# Redesigning a minibinder against ribosome-binding factor A

The target is ribosome-binding factor A from Mycoplasmatota.

Target sequence: MSKIKTLRLEATIHKLLSQAISTEINNSLIKTSVITAIKLSDDKSVAKIYIDCLIPNNIAKTLQAYKDATGVFRHVLSKHLTIRRIPQLVFYYDDSISKGAKIDQILAEIKQEKKENHE

Starting binder sequence: MSFKDLSPEEREKLEEELYNIEKMYYLLNIQIKVFYGDENEPEKAKKLRKMVKEILKEAIEYGNVDEALELLIEFMQLIPKNQ

Co-folded model of the target and the binder:
Amino acid sequence: MSKIKTLRLEATIHKLLSQAISTEINNSLIKTSVITAIKLSDDKSVAKIYIDCLIPNNIAKTLQAYKDATGVFRHVLSKHLTIRRIPQLVFYYDDSISKGAKIDQILAEIKQEKKENHE
Amino acid sequence: MSFKDLSPEEREKLEEELYNIEKMYYLLNIQIKVFYGDENEPEKAKKLRKMVKEILKEAIEYGNVDEALELLIEFMQLIPKNQ
Repeated sequence: MSKIKTLRLEATIHKLLSQAISTEINNSLIKTSVITAIKLSDDKSVAKIYIDCLIPNNIAKTLQAYKDATGVFRHVLSKHLTIRRIPQLVFYYDDSISKGAKIDQILAEIKQEKKENHE
Repeated sequence: MSFKDLSPEEREKLEEELYNIEKMYYLLNIQIKVFYGDENEPEKAKKLRKMVKEILKEAIEYGNVDEALELLIEFMQLIPKNQ
């Protein structure tokens, strides 16, 4: 499978799982979290799903909630994907934002809002 | 309100709050991109990003961080549904 085809599949899985959180999930830990990235293994047998929380929630409990909901997520994928086998879902905490973000950059972006043509 | 007028303890607490807001802003933009990307509904995505920026600007300027976080969480629930 080409790298482009792999990236498209990852984007499709990302959208489908994020939609499932909105429509199929009632767990508050999951509903107040965001899937930040999907990474397929080379053989497409595993999908690594990276998550982070919108509010300061317990990360371990949030990851366990995702693990407990795996059946719902796999069902959604099986209904909408045309691939032969649905990958195994493995959930990880994504803390890369905490290492790369600077508050000064966010404040500058907010102050430059008029560059986004909101006349 | 000025950051330089704060004690070391007050500055540390404010920095933690601003970090949480920065993280939420970044995560909300990921969610908007997943559902509305520039090519599918570019004007709606632009409008949603503007609304998030205005909420965060008000929180920073007026110190309404807890209220802003509640609004952003509610806003997050609307992004995928748009009902």

All structures and binding changes here are computed from modelled interfaces, not measured.

## Binder helices 1 and 2

The first mutant is E22I+K23L. In the parent (the best design so far, here the starting binder), E22 touches target A101, K102, I103 and I106, with hydrogen bonds to the backbone of K102 and I103. Binder K23 contacts target I97 and forms a salt bridge with D52. The mutant is predicted to bind far worse than the parent and has no reliable pose. Neither new side chain can make those polar bonds, though either substitution could be responsible.

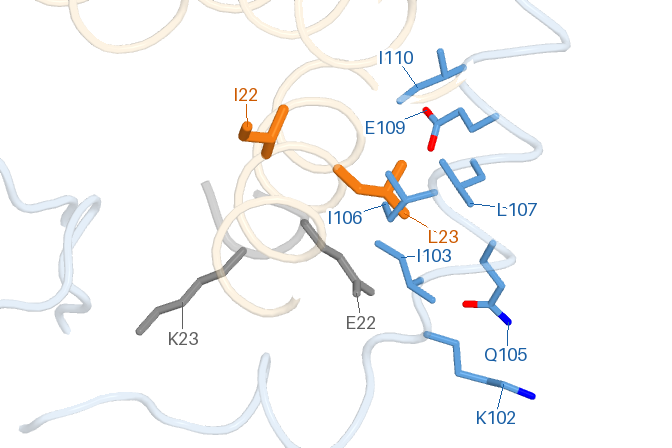
E22I+K23L overlaid on the parent's pose near target K102, I103 and I106, with old side chains gray, new ones orange and target residues blue. Each close-up shows one of several predicted models, with close polar atoms joined by dashes; the text follows the consensus of the predictions, so the two can differ.

K53E+K57L changes helix 2, where K53 grazes target E109 and I110, and K57 rests against I110. With both in place, the binder is expected to bind worse. Its placement is uncertain, but losing positive charge beside an acidic stretch of the target may be unfavorable.

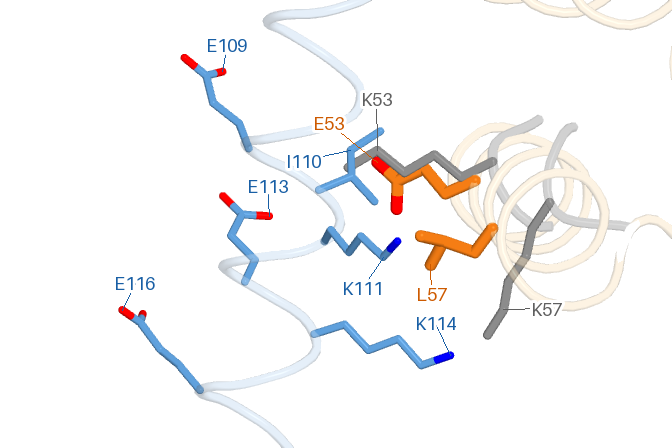
K53E+K57L near target E109, I110 and E113.

Y19F+L27R alters Y19, which touches target S98, and L27, which nestles among target V34, D52, L54 and I97. Introduced into the parent, the pair produces a large predicted loss of binding, with no dependable pose. Arginine probably suits this mostly hydrophobic site poorly, although Y19F may contribute.

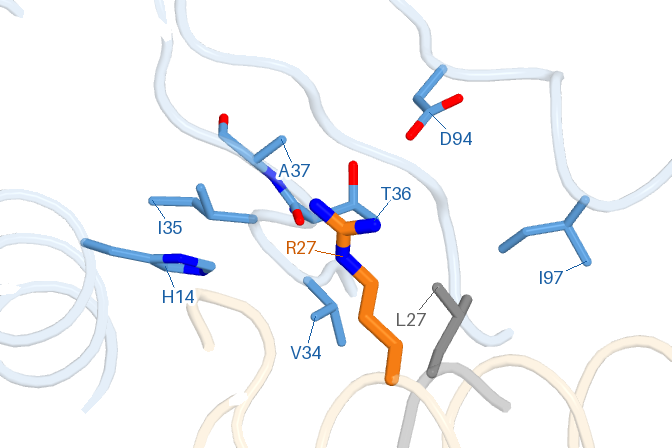
L27R overlaid on the parent's pose near target V34, T36 and I97.

Y26M+V34Q replaces a tyrosine against target I97 and a valine against target H14 and K15. The modelled binder now holds on far more loosely than the parent, and its position is unresolved. Losing the ring or putting a longer, polar side chain in the valine's place could each disturb packing.

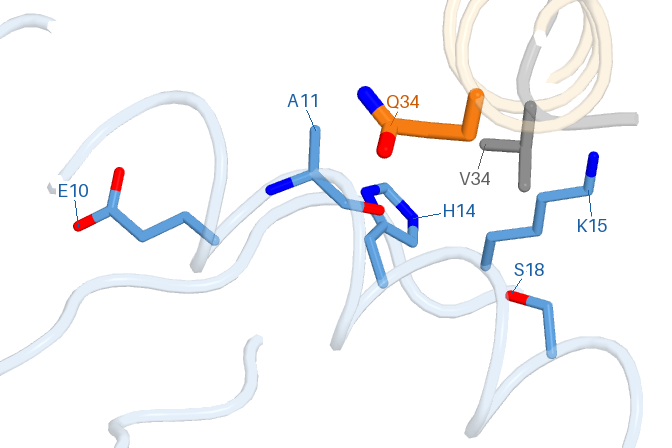
V34Q overlaid on the parent's pose near target H14 and K15.

Y26R changes that tyrosine alone. This mutant is predicted to perform on par with the parent, which is retained. R26 still touches target I97, presumably with the hydrocarbon part of its chain, so a ring seems dispensable. Nearby contacts rearrange: binder K23, for example, loses packing against target D52 and I97 but gains a hydrogen bond to S98.

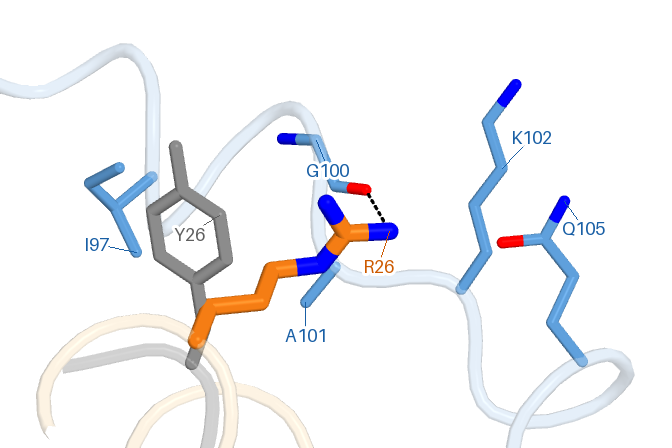
Y26R near target I97 and K102.

## Around target D52, L54 and I97

K23F+M24K+K46N+K50S changes the lysine paired with target D52, the methionine against target L54, and two lysines without lasting target contacts. Predicted binding gets far worse, and no clear pose emerges. Losing the salt bridge and placing a charge beside L54 are both plausible causes.

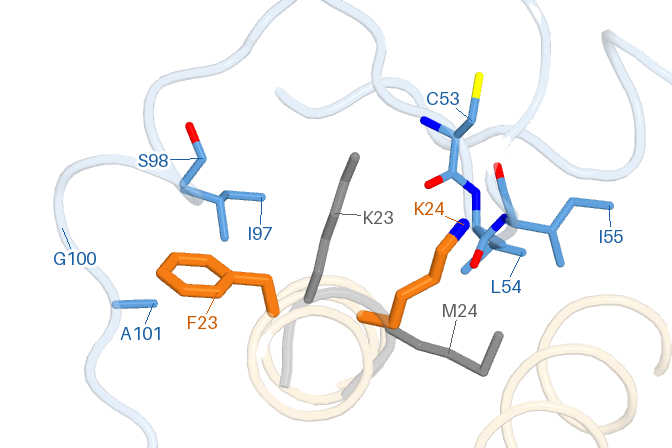
K23F+M24K overlaid on the parent's pose near target L54 and I97.

In Y19F+E22P+K46S+E54M, the first two positions face target S98 and the A101–I106 stretch, while the others make no persistent contact. The prediction is far worse than for the parent, without a trustworthy pose. Proline lacks the backbone NH that a helix needs and may distort helix 1, but Y19F is again present.

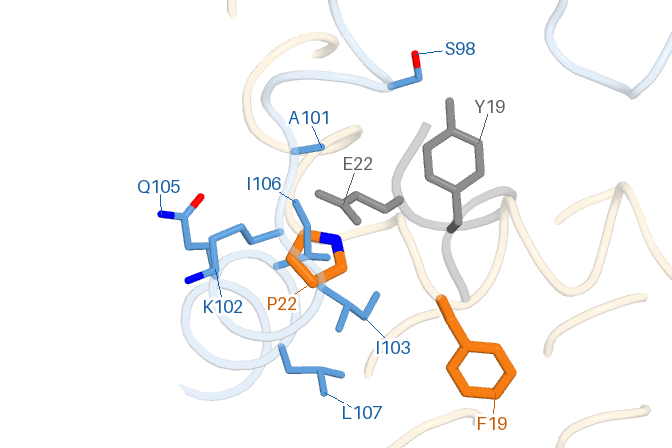
E22P+Y19F overlaid on the parent's pose near target S98, K102 and I103.

L28G removes a side chain that lies against target L54. With glycine in place, the binder is expected to bind far worse and cannot be placed reliably. This substitution stands alone, so the result points to position 28. Glycine probably both leaves a hydrophobic gap and destabilizes the helix.

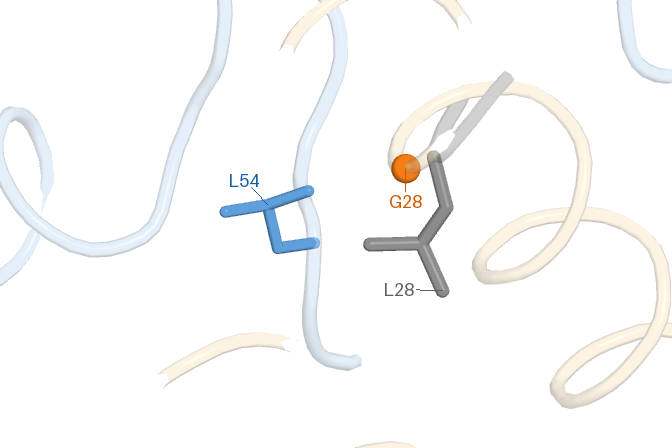
L28G beside target L54.

L27F+I60F changes the leucine among target V34, D52, L54 and I97, and the isoleucine touching target L107. The pair brings a large computed loss of binding and no settled pose. Both positions stay hydrophobic, which suggests that a rigid ring is too bulky for at least one.

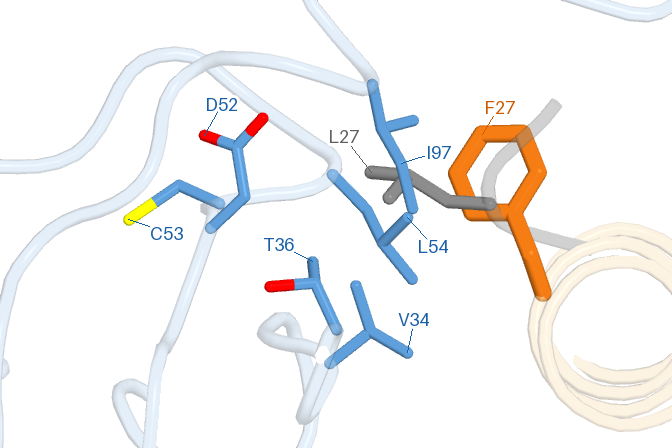
L27F near target V34, D52, L54 and I97.

Y19W+K23E+K50H+I73L affects contacts with target S98 (from Y19), D52 and I97 (from K23), and I55 (from I73); binder K50 has no regular partner. The mutant is predicted to grip far more loosely than the parent, with its pose undetermined. Glutamate would repel target D52 where lysine attracts it, though the larger tryptophan may also interfere.

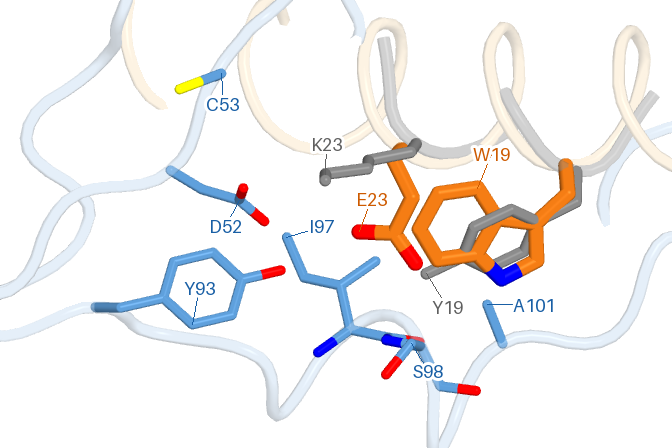
K23E+Y19W overlaid on the parent's pose near target D52, I97 and S98.

## Facing target I103

E22D+K46L shortens the glutamate that hydrogen-bonds to the backbone of target K102 and I103, and replaces a lysine away from the interface. Its predicted performance matches the parent's, so the parent stays. D22 touches only target K102 and I106, and L46 finds no partner. The backbone hydrogen bonds therefore appear to add little.

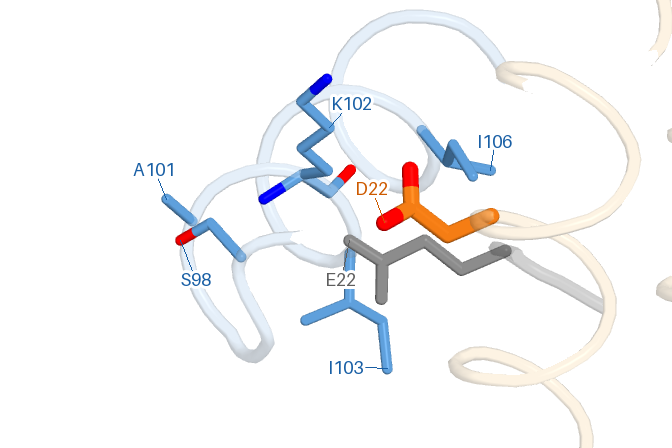
E22D near target K102, I103 and I106.

L18V+Y19F changes a leucine that brushes target I103 and the tyrosine beside target S98. Here, computed binding gets far worse, with no credible pose. Valine is a weaker helix former than leucine, and phenylalanine lacks tyrosine's hydroxyl, so either could matter.

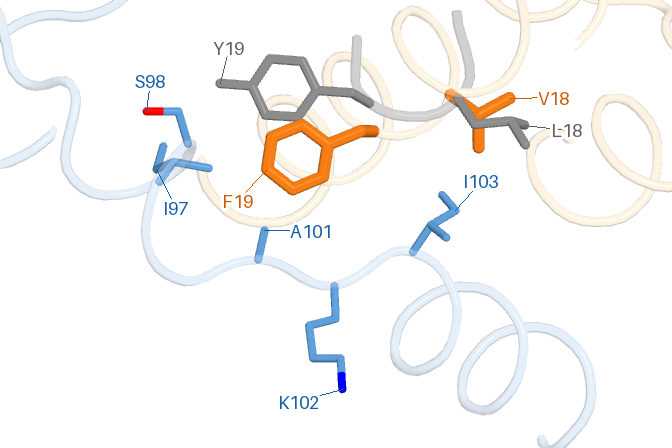
Y19F+L18V overlaid on the parent's pose near target S98 and I103.

L18A trims the same leucine on its own. The prediction is about equal to the parent's, and the substitution is not kept. A18 has no lasting target contact, and binder E22 loses its hydrogen bond to target I103. The leucine seems expendable, which shifts suspicion in the previous mutant toward Y19F without clearing valine.

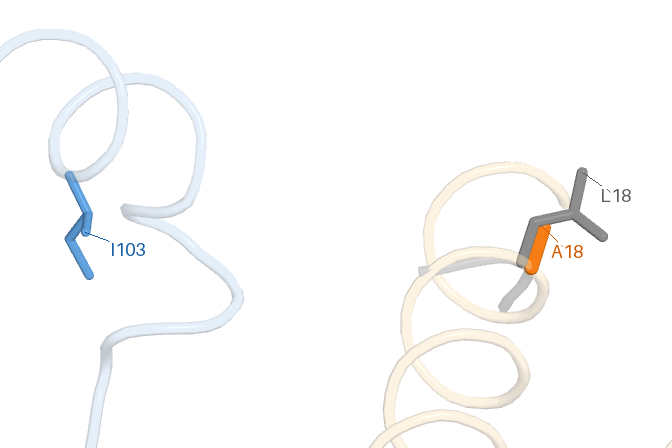
L18A beside target I103.

## The edge near target S18 and S22

In F35L+I73L+P80Q+K81E, F35 starts against target S18 and Q19, I73 against I55, and P80 against S22, while K81 has no stable contact. With these substitutions, the binder is expected to bind better, and it becomes the new parent. L35 keeps the same partners, L73 loses its contact, Q80 only skims target S22 and K31, and E81 remains free. These contacts do not explain the gain, and no single substitution can be credited.

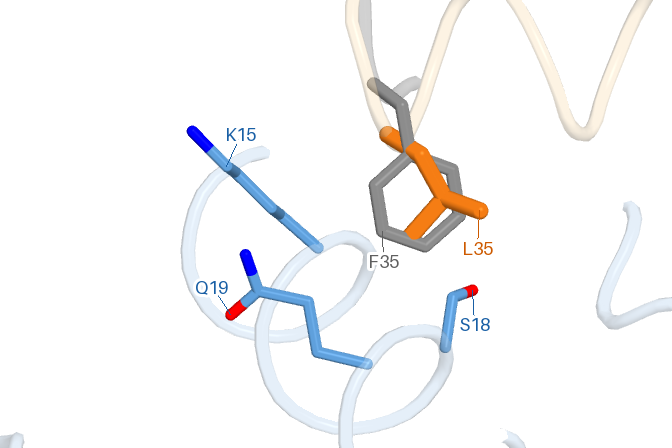
F35L near target K15, S18 and Q19.

## The target's C-terminal helix and its surroundings

E22L replaces a glutamate that, in the new parent, touches only target I103. It produces a predicted gain in binding and is carried forward. L22 reaches target I103 and L107. Binder Y19 also gains contact with target I103, I60 with I110, and Q80 hydrogen-bonds to the backbone of target K31. Leucine probably suits this hydrophobic face better than a charge does. The earlier E22I is no direct comparison, since it came with K23L in a different parent.

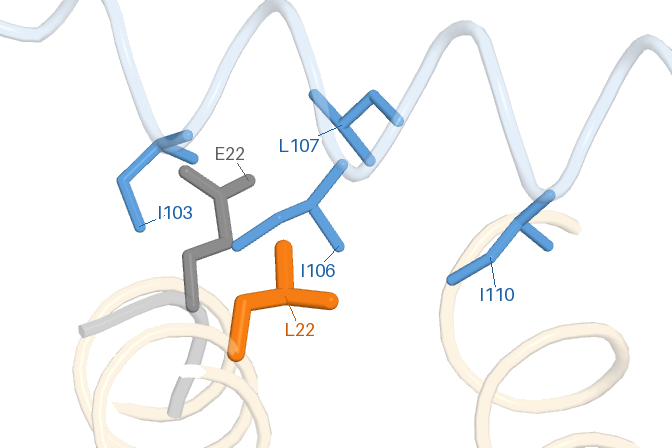
E22L near target I103, I106 and L107.

K23I changes only the lysine that pairs with target D52 and touches I97. The modelled binder holds on far more loosely than the parent. I23 keeps the I97 contact but cannot form the salt bridge, and binder I60 loses target I110. New contacts from binder Y19 to target S98 and M24 to L54 do not compensate. The charge pair likely matters, consistent with every earlier mutant that replaces K23.

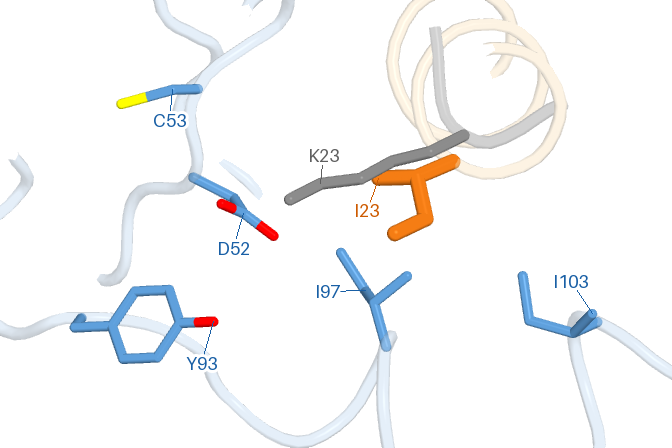
K23I near target D52 and I97.

K4E+I60V combines a loop position lacking target contacts with the isoleucine against target L107 and I110. This mutant is predicted to outperform the parent and replaces it. V60 retains only L107, and E4 makes no lasting contact. A smaller side chain may fit more easily, or the charge change may help, but the contacts do not settle which.

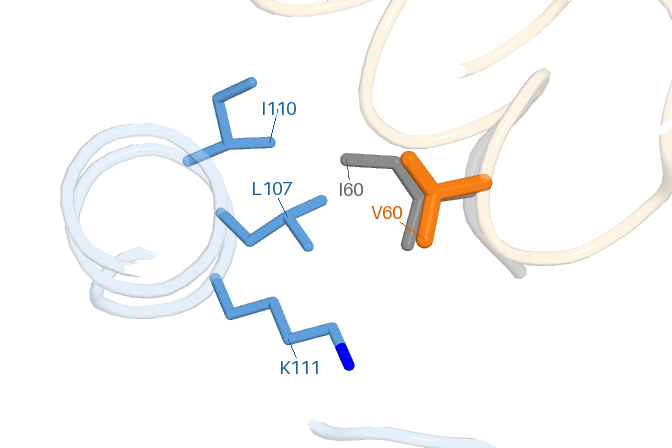
I60V near target L107 and I110.

Y19F+N20R+Y25Q+E58Q alters Y19 against target I103, N20 glancing off P56, Y25 against I106, and E58, which has no steady partner. Predicted binding gets far worse, so the parent stands. F19 touches target I97 and I103, R20 still only brushes P56, Q25 loses I106, and Q58 stays free. The binder shifts, with its L56 and K57 leaving target I110 and V60 leaving L107. This loss of packing along the target helix probably contributes, though its cause is not isolated.

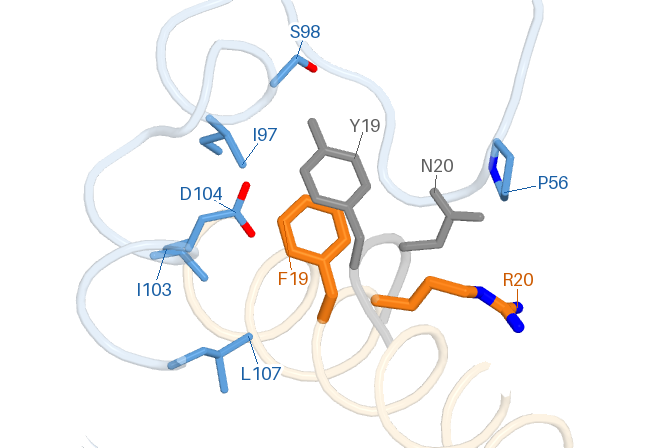
Y19F+N20R near target P56, I97 and I103.

## The whole interface

The best design carries K4E+E22L+F35L+I60V+I73L+P80Q+K81E. It is predicted to bind far better than the starting binder, with a confidently modelled interface.

Final binder sequence: MSFEDLSPEEREKLEEELYNILKMYYLLNIQIKVLYGDENEPEKAKKLRKMVKEILKEAVEYGNVDEALELLLEFMQLIQENQ

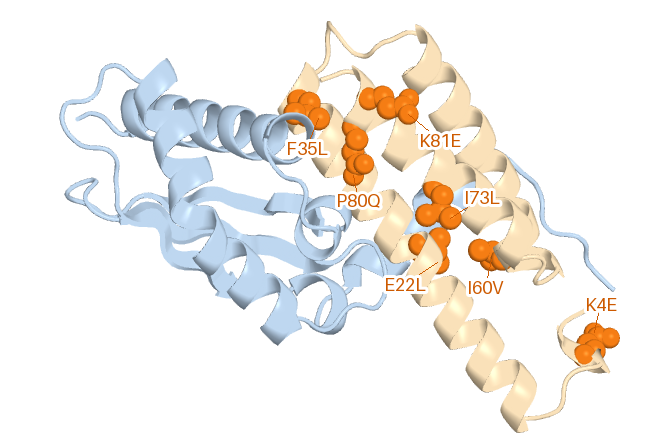
The final complex, with the target pale blue, the binder pale orange and side chains that differ from the start as orange spheres.

The predictions favor a binder that covers two hydrophobic regions. Binder M24, L27, L28 and M76 surround target L54, while Y19, L22, Y25, L56 and V60 follow target I103, I106, L107 and I110. Single substitutions most clearly support leucine at binder positions 22 and 28, and lysine at 23 to pair with target D52. In the starting binder, position 26 accepts arginine and position 18 accepts alanine.

At the edges, the final model pairs binder K53 with target E113 and binder E61 with target K114, while binder V34 and L35 cover the target's H14–Q19 stretch. The predictions argue against removing the charge at 23 or putting glycine at 28. With less certainty, because the substitutions come in groups, they also disfavor replacing Y19, proline at 22, arginine at 27, phenylalanine at 27 or 60, and losing the lysines at 53 and 57.